Nanobody edits against a clostridial stage 0 sporulation protein A homolog

The surface covered by this nanobody lies on the stage 0 sporulation protein A homolog of a Clostridia bacterium. It consists mainly of a helix near the N-terminus, a loop near the C-terminus and the start of the following helix, with hydrophobic side chains lying among charged ones. All structures and binding outcomes described here were predicted by computation, and none was measured.

Target sequence: MEKARVLIVDDQEGVRQLLQETCLLLGYEAMTAKSGLEALDLVQKHNFQIALVDMKMPGLNGLSTTERLLATGKHLNIIVMSGFCDGESEISELSSHLEIAAVMKKPFDLEELKVVLEKNISK

Starting nanobody: QVQLQESGGGLVQAGGSLRLSCAASGSISSFNIMGWYRQAPGKQRELVAVISSGPALYADSVKGRFTISRDNAKNTVYLQMDSLRPEDTAVYYCNAFRFGDGFYQYWGQGTQVTVSS

Modelled complex:
């Protein structure tokens, strides 16, 4: 039986480690990417059911990463992670132009992560 | 500058119990997520238990035996370890994350738990 696999895209190593380990505890397989470009490379090599994508990253940001991940045509549910400092206009643009599965605000708790993953793993 | 200090480790026979404590120099109410990791000799450090505002999460190997809790008034997070097994032998580390204006991660120095058969 193959576990569902989550891709975690965030430039901060501590965030990647925490989310990966939490996903493992929740019964998922998880891989991490430190950038949008690395995420795009990984989705070409591996199948994922969910991607958690940070809005603020140097280089290719979360909006651009999400656009490109959706453009691959792969069945991938994208959940955007938004910080308090992220502008509402960026989130509104994302929601109005892109088919994302959810937005998860930082800081989030572990129950929020669990619920968001459960809701989106079979869609 | 936040410091985390573990205590409560020691030698215990299989089937026994220990309660680990992790005291923080700052208020733990400012941490979004706190947890316990362990590292057995020759193995990688692994997450054992983690807690935020909702229900705690546990590694399968400790579910039903370990309980994590936090007491914000005492600035302390606990790991109650029951029905201990020799495979639980490890150095146990307290860990905390704070999300706010930035990202902050803090580690304790570790406390040894040895479970004899």
């Amino acid at each position: 039986m193959e576990k569902a696999r989550v891709l975690i895209v965030d430039d901060q190593e501590g965030v990647r480690q925490l989310l990966q380990e939490t996903c493992l505890l929740l019964g998922y397989e998880a891989m991490t990417a430190k950038s949008g470009l690395e995420a795009l490379d990984l989705v070409q090599k591996h199948n994922f059911q969910i991607a958690l994508v940070d809005m603020k990253m140097p280089g290719l940001n979360g909006l651009s990463t999400t656009e490109r991940l959706l453009a691959t045509g792969k069945h991938l549910n994208i959940i955007v992670m938004s910080g308090f400092c992220d502008g509402e206009s960026e989130i509104s643009e994302l929601s109005s132009h892109l088919e994302i599965a959810a937005v998860m605000k930082k800081p989030f708790d572990l129950e929020e992560l669990k619920v968001v993953l459960e809701k989106n793993i079979s869609k | 500058q936040v410091q985390l200090q573990e205590s409560g480790g020691g030698l215990v026979q299989a089937g026994g119990s220990l309660r680990l404590s992790c005291a923080a120099s700052g208020s733990i109410s400012s941490f979004n997520i706190m947890g316990w990791y362990r590292q057995a000799p020759g193995k990688q450090r692994e997450l054992v238990a983690v807690i935020s505002s909702g229900p705690a999460l546990y590694a399968d190997s400790v579910k039903g035996r370990f309980t994590i809790s936090r007491d914000n008034a005492k600035n302390t997070v606990y790991l109650q370890m029951d029905s201990l097994r020799p495979e639980d032998t490890a150095v146990y580390y307290c860990n905390a994350f704070r999300f706010g204006d930035g990202f902050y991660q803090y580690w304790g120095q570790g406390t040894q738990v040895t479970v004899s058969s």

Numbering runs sequentially along each chain and follows no antibody scheme. Each mutant was built on, and compared with, the best design up to that point, called the working design.

The first edit was p.Phe103Tyr in CDR3, where the phenylalanine rested against target Gly14 and Val15. Introducing it raised the predicted affinity, and the mutant became the working design. Tyr103 kept both contacts, reached target Gln12 and hydrogen-bonded to the Gly14 backbone. Binder Phe97 also gained target Val15, and binder Asp101 met target Gly83 and Cys85. The added hydroxyl probably anchored the ring at the start of the helix.

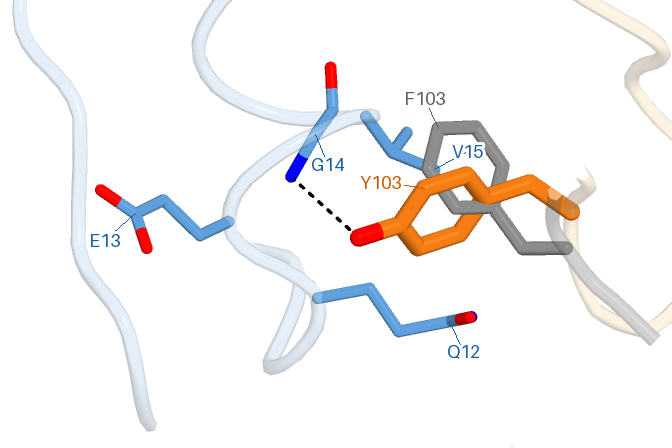
The p.Phe103Tyr edit, with the old side chain in gray, the new one in orange and target Gln12 to Val15 in blue. Each close-up shows one of several predicted models, with close polar atoms joined by dashes; the description keeps to bonds found in a majority of the models.

In CDR2, p.Ser53Asn replaced a serine that hydrogen-bonded to target Asp109. Its effect was to leave predicted binding about as it was, and it was not kept. Asn53 only grazed Asp109, but binder Ser52 settled against that residue, perhaps compensating.

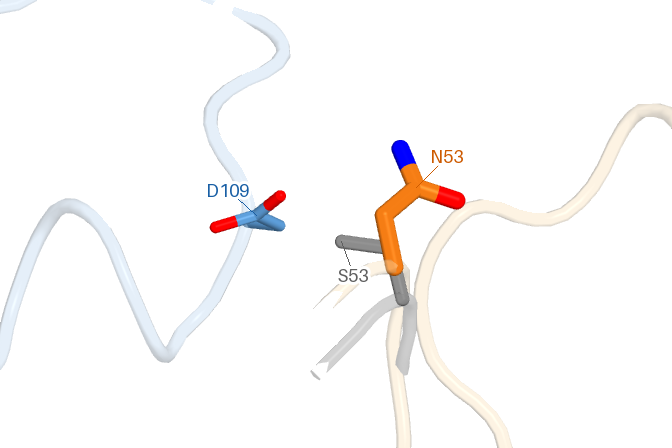
The p.Ser53Asn edit beside target Asp109.

The edit p.Tyr104Ser removed a CDR3 ring that had no lasting contact with the target. This change increased the binder's predicted affinity and was carried forward. Ser104 had no steady partner either, and binder Tyr37 lost its hold on target Glu21, so the contacts do not explain the gain.

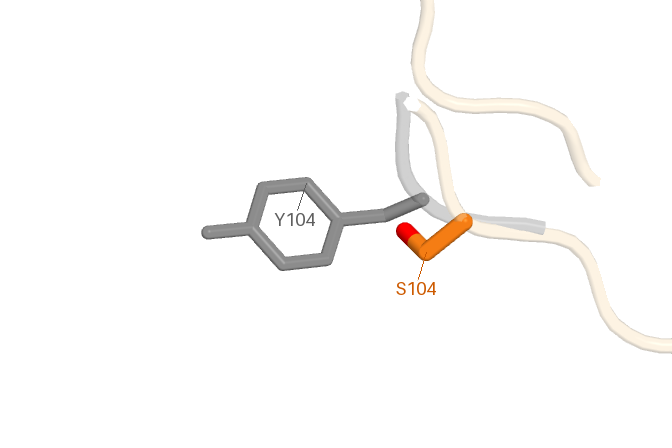
The p.Tyr104Ser edit, with no target residue near enough to be drawn.

Next came p.Ser53Asn/p.Pro55Lys, at the serine bonded to target Asp109 and a CDR2 proline lying against target Glu111. The mutant gained predicted affinity and became the working design. Asn53 both hydrogen-bonded to Asp109 and pressed against it, while Lys55 stayed on Glu111. Binder Tyr37 regained contact with target Glu21, and binder Ser52 closed against target Leu110. A lysine plausibly suits this acidic patch, but it was never tried alone, so the gain belongs to the pair.

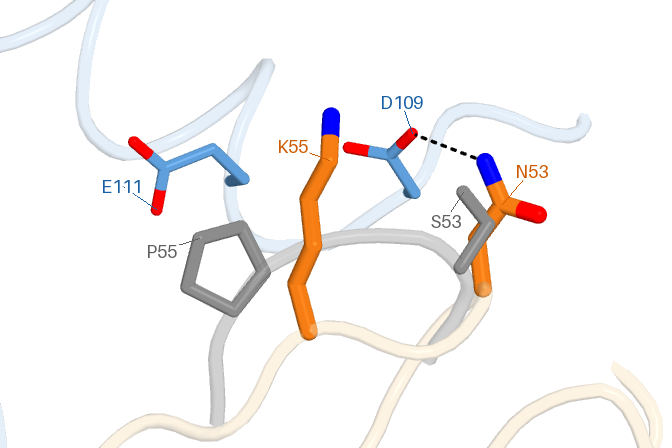
The p.Ser53Asn/p.Pro55Lys edits with target Asp109 and Glu111.

With p.Tyr103Leu, an aliphatic side chain replaced the tyrosine that touched target Gln12, Gly14 and Val15. In the model this looked like a far worse binder than the working design, and it was dropped. Leu103 retained Gly14 and Val15 but lost Gln12 and the backbone hydrogen bond, presumably for want of reach and a polar tip.

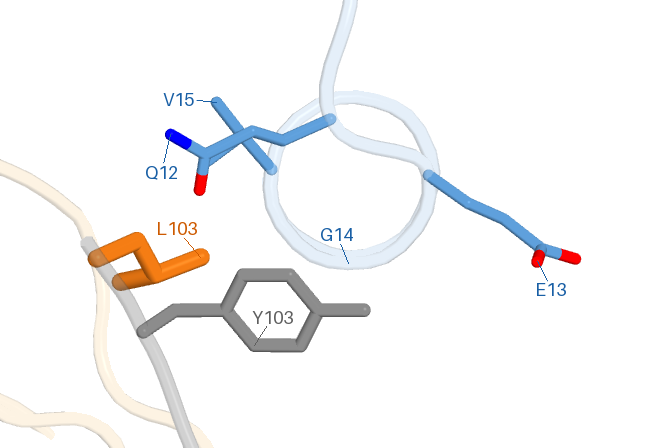
The p.Tyr103Leu edit with target Gln12 to Val15.

The pair p.Met34Val/p.Gly100Ser changed a CDR1 methionine with no steady target contact and a CDR3 glycine that brushed target Lys106 and Pro107. Introducing them kept the predicted affinity about level, and neither was retained. Both new residues made much the same contacts as the old, although binder Lys55 slipped off target Glu111. Neither seemed to offer the target anything new.

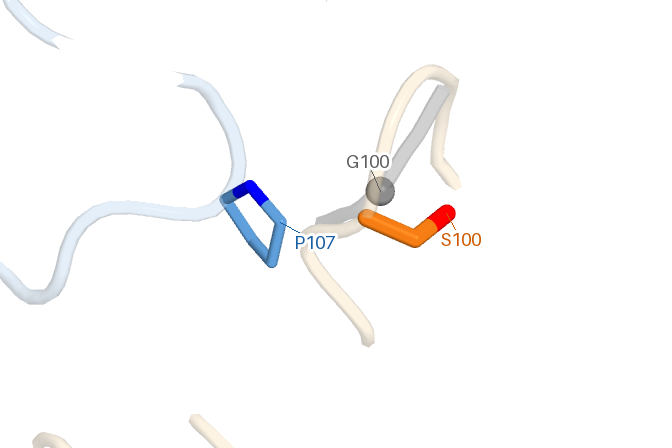
The p.Gly100Ser edit beside target Pro107.

Both edits in p.Ser52Ile/p.Leu57Ile fell on CDR2 residues touching target Leu110, with the serine also hydrogen-bonded to its backbone. What they did was weaken predicted binding greatly, and they were discarded. The mutant could not be placed reliably on the target, leaving no contacts to interpret. Isoleucine cannot replace a hydroxyl's hydrogen bond and is bulky near the backbone, but either edit could have been responsible.

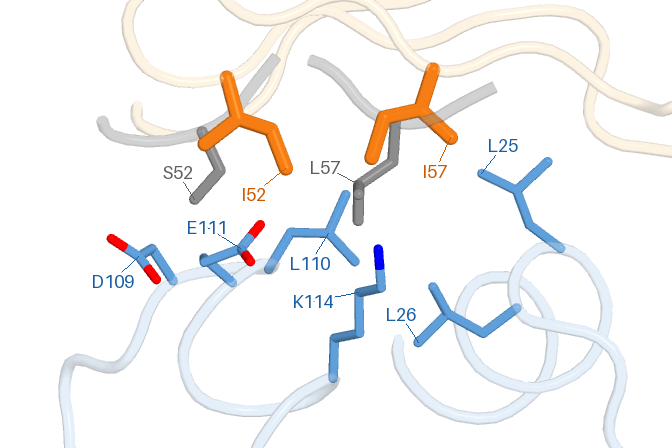
The p.Ser52Ile/p.Leu57Ile edits with target Leu25, Leu26, Asp109 to Glu111 and Lys114.

In CDR3, p.Phe97Leu replaced a ring spanning target Gly14, Val15 and Leu18. The change sharply decreased the binder's computed affinity and was not adopted. Leu97 reached only Leu18, and binder Tyr103 lost its bond to Gly14. A broad ring probably covers the flat spot that glycine leaves on a helix, and may also support the tyrosine.

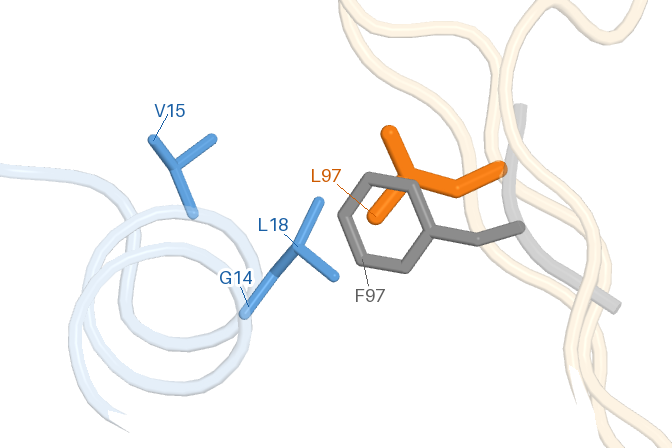
The p.Phe97Leu edit with target Gly14, Val15 and Leu18.

The edit p.Phe99Tyr added a hydroxyl to the CDR3 ring lodged among target Val15, Lys106, Pro107 and Phe108. The result was a loss of predicted affinity, so the phenylalanine stayed. Tyr99 held all these contacts except Pro107. This largely nonpolar site likely made the hydroxyl shed water without giving it a partner.

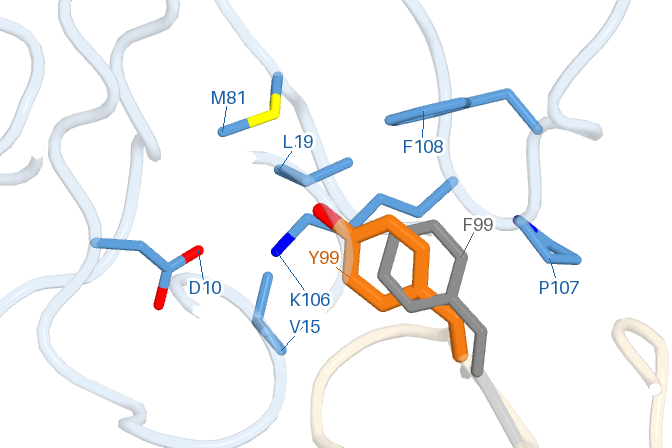
The p.Phe99Tyr edit among target residues including Val15, Leu19 and Lys106 to Phe108.

The edit p.Tyr103Ile again replaced the tyrosine bonded to the target's Gly14 backbone. As modelled, this mutant looked much weaker than the working design and was set aside. Ile103 touched target Gln12 and Val15 but lost Gly14, suggesting that a short, branched side chain could not substitute for the ring and its hydroxyl.

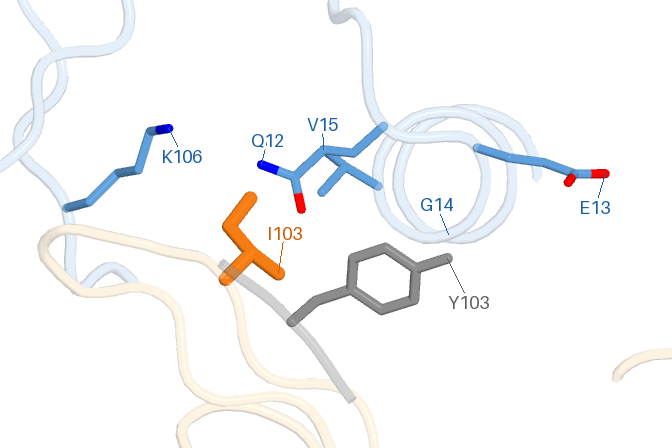
The p.Tyr103Ile edit with target Gln12 to Val15 and Lys106.

With p.Phe99Pro, proline replaced the ring bridging target Val15 and the Lys106 to Phe108 loop. Introducing it lowered the predicted affinity steeply, and it was not kept. Pro99 touched only Pro107, and binder Phe97 also lost Val15. Proline probably left the site underfilled and may have bent CDR3.

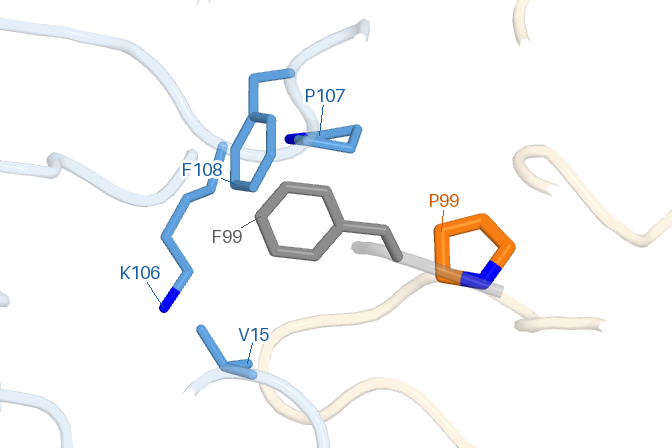
The p.Phe99Pro edit with target Val15 and Lys106 to Phe108.

In CDR2, p.Leu57Pro changed a leucine leaning on target Leu110. Its effect was to weaken modelled binding severely, so the leucine remained. Pro57 lay against target Leu25 and Leu26 instead, and binder Phe99 shifted from target Val15 to Leu18. The lost Leu110 contact or proline's backbone constraint may have changed how the binder sat.

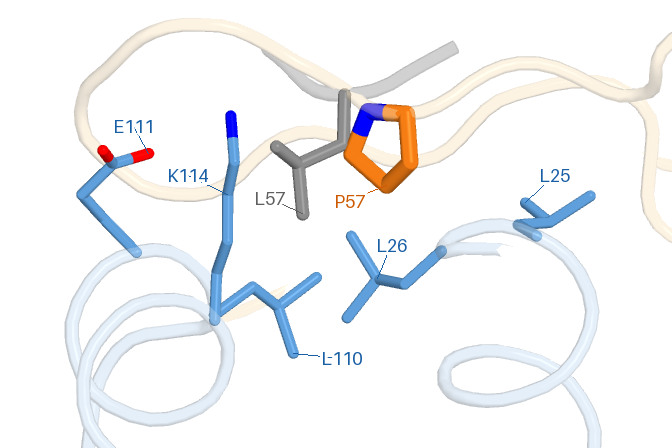
The p.Leu57Pro edit with target Leu25, Leu26, Leu110, Glu111 and Lys114.

The reversion p.Tyr103Phe took only the hydroxyl from the residue against target Gln12, Gly14 and Val15. This change greatly decreased the binder's predicted affinity and was rejected. Phe103 still lay on Gly14 and Val15, but without Gln12 or the hydrogen bond, which argues that the hydroxyl itself mattered.

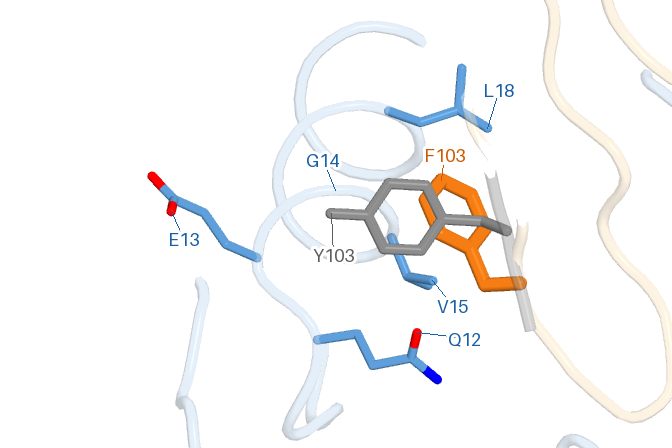
The p.Tyr103Phe edit with target Gln12 to Val15 and Leu18.

The pair p.Gly102His/p.Gln105Lys altered a CDR3 glycine that skimmed target Gln12 and a glutamine that skimmed target Gly14 and Gln17. The mutant showed a large loss of predicted affinity and was dropped. His102 found no steady partner, Lys105 stayed peripheral, and binder Tyr103 lost its bond to Gly14. Either edit may have disturbed the loop that positions the tyrosine.

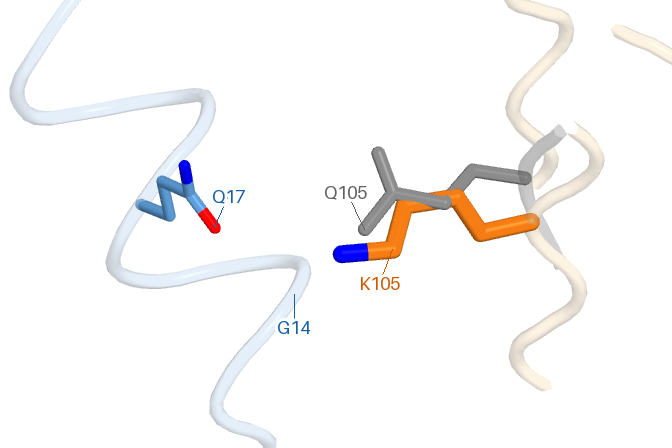
The p.Gln105Lys edit with target Gly14 and Gln17.

In p.Tyr103Phe/p.Gln105Glu, the tyrosine bonded to target Gly14 changed along with that same lightly engaged glutamine. The prediction made this look a far poorer binder than the working design, which stood. Phe103 touched target Gln12, Gly14 and Val15 without the hydrogen bond, and Glu105 merely grazed Gly14. Since p.Tyr103Phe alone had cost so much, the glutamate's effect is unclear.

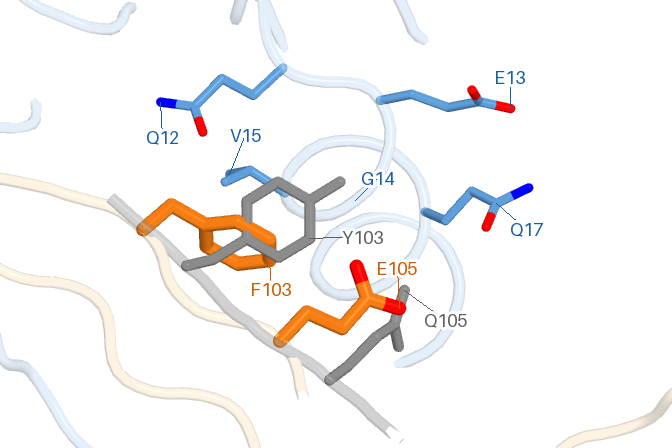
The p.Tyr103Phe/p.Gln105Glu edits with target Gln12 to Val15 and Gln17.

The edits p.Phe97Tyr/p.Phe99Trp enlarged both CDR3 rings that met at target Val15. Introducing them lowered the computed affinity greatly, and neither was kept. Tyr97 hydrogen-bonded to the backbone of target Gly14 and Val15, and Trp99 added target Leu18 and Leu19, but binder Tyr103 lost Val15. Crowding or the burial of polar groups may have outweighed the new contacts.

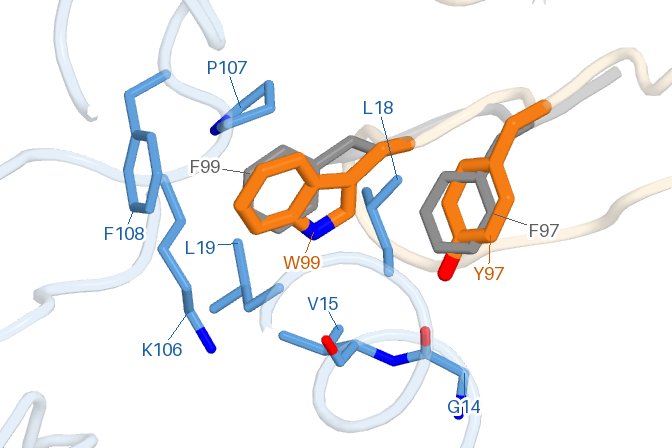
The p.Phe97Tyr/p.Phe99Trp edits with target Gly14, Val15, Leu18, Leu19 and Lys106 to Phe108.

The pair p.Tyr103Phe/p.Ser104Tyr restored the original CDR3, replacing the tyrosine bonded to target Gly14 and a serine with no steady contact. What this did was weaken predicted binding substantially, so the working design stood. Phe103 lost the bond and target Gln12, while binder Phe97 came off Gly14 and Val15. A new hydrogen bond from binder Asp101 to the backbone of target Phe84 apparently could not compensate.

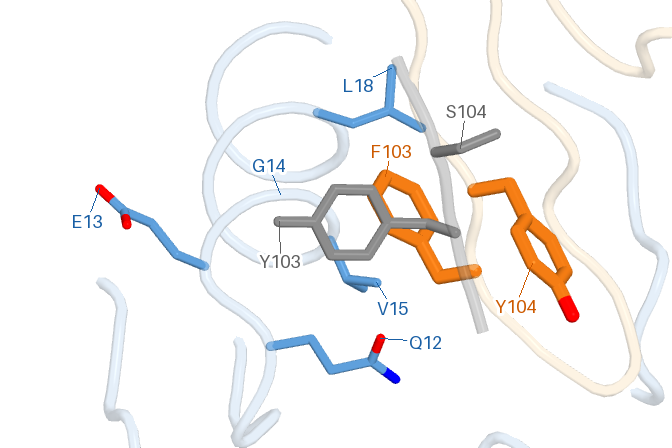
The p.Tyr103Phe/p.Ser104Tyr edits with target Gln12 to Val15 and Leu18.

The edit p.Gly100Ala added a methyl group to the glycine brushing target Lys106 and Pro107. This change sharply decreased the binder's predicted affinity and was not retained. Ala100 made the same faint contacts, while target Glu21 traded a hydrogen bond with the backbone of binder Leu47 for one with binder Tyr37. The local contacts do not explain the loss, and a strict need for glycine is doubtful, since serine had been tolerated alongside p.Met34Val.

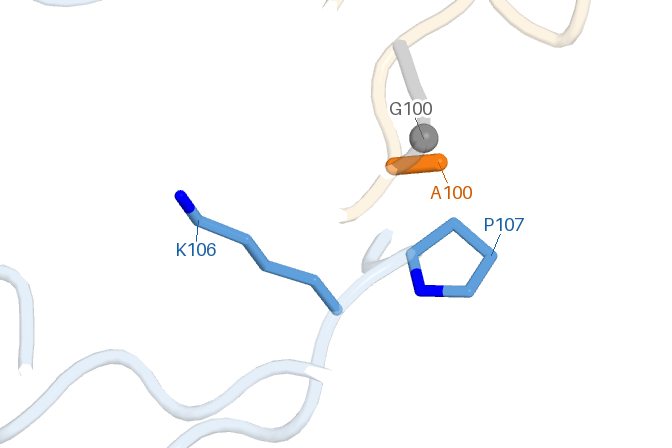
The p.Gly100Ala edit with target Lys106 and Pro107.

The best design overall carried p.Ser53Asn/p.Pro55Lys/p.Phe103Tyr/p.Tyr104Ser. It was predicted to bind far better than the starting nanobody, and its interface was modelled with confidence.

Final nanobody: QVQLQESGGGLVQAGGSLRLSCAASGSISSFNIMGWYRQAPGKQRELVAVISNGKALYADSVKGRFTISRDNAKNTVYLQMDSLRPEDTAVYYCNAFRFGDGYSQYWGQGTQVTVSS

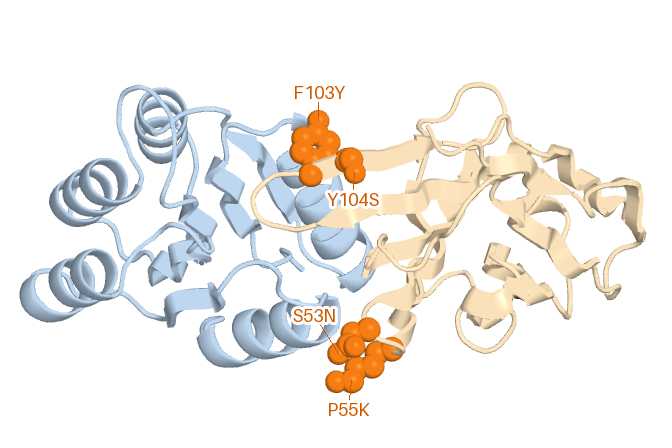
The whole final complex, with the target in pale blue, the binder in pale orange and the side chains that differ from the start as orange spheres.

Against this target, the predictions favor three aromatic residues in the binder's CDR3: phenylalanine at 97 over target Gly14, Val15 and Leu18, phenylalanine at 99 between target Val15 and the Lys106 to Phe108 loop, and tyrosine at 103 bonded to the Gly14 backbone. They also prefer serine to tyrosine at binder position 104, for reasons the contacts do not show. In CDR2 they favor keeping Ser52 and Leu57 on target Leu110, which binder Ile33 and Val50 also touch, and pairing Asn53 with Lys55 against target Asp109 and Glu111. Framework Tyr37 and Leu47 cover target Glu21, and the Leu47 backbone hydrogen bond disappeared in most of the mutants with large predicted losses.

The changes to avoid in the binder are removing the hydroxyl at 103, adding one at 99, shrinking either phenylalanine or enlarging both, and placing proline at 57 or alanine at 100. The paired isoleucines at 52 and 57 also fared badly in the predictions, as did histidine at 102 together with lysine at 105.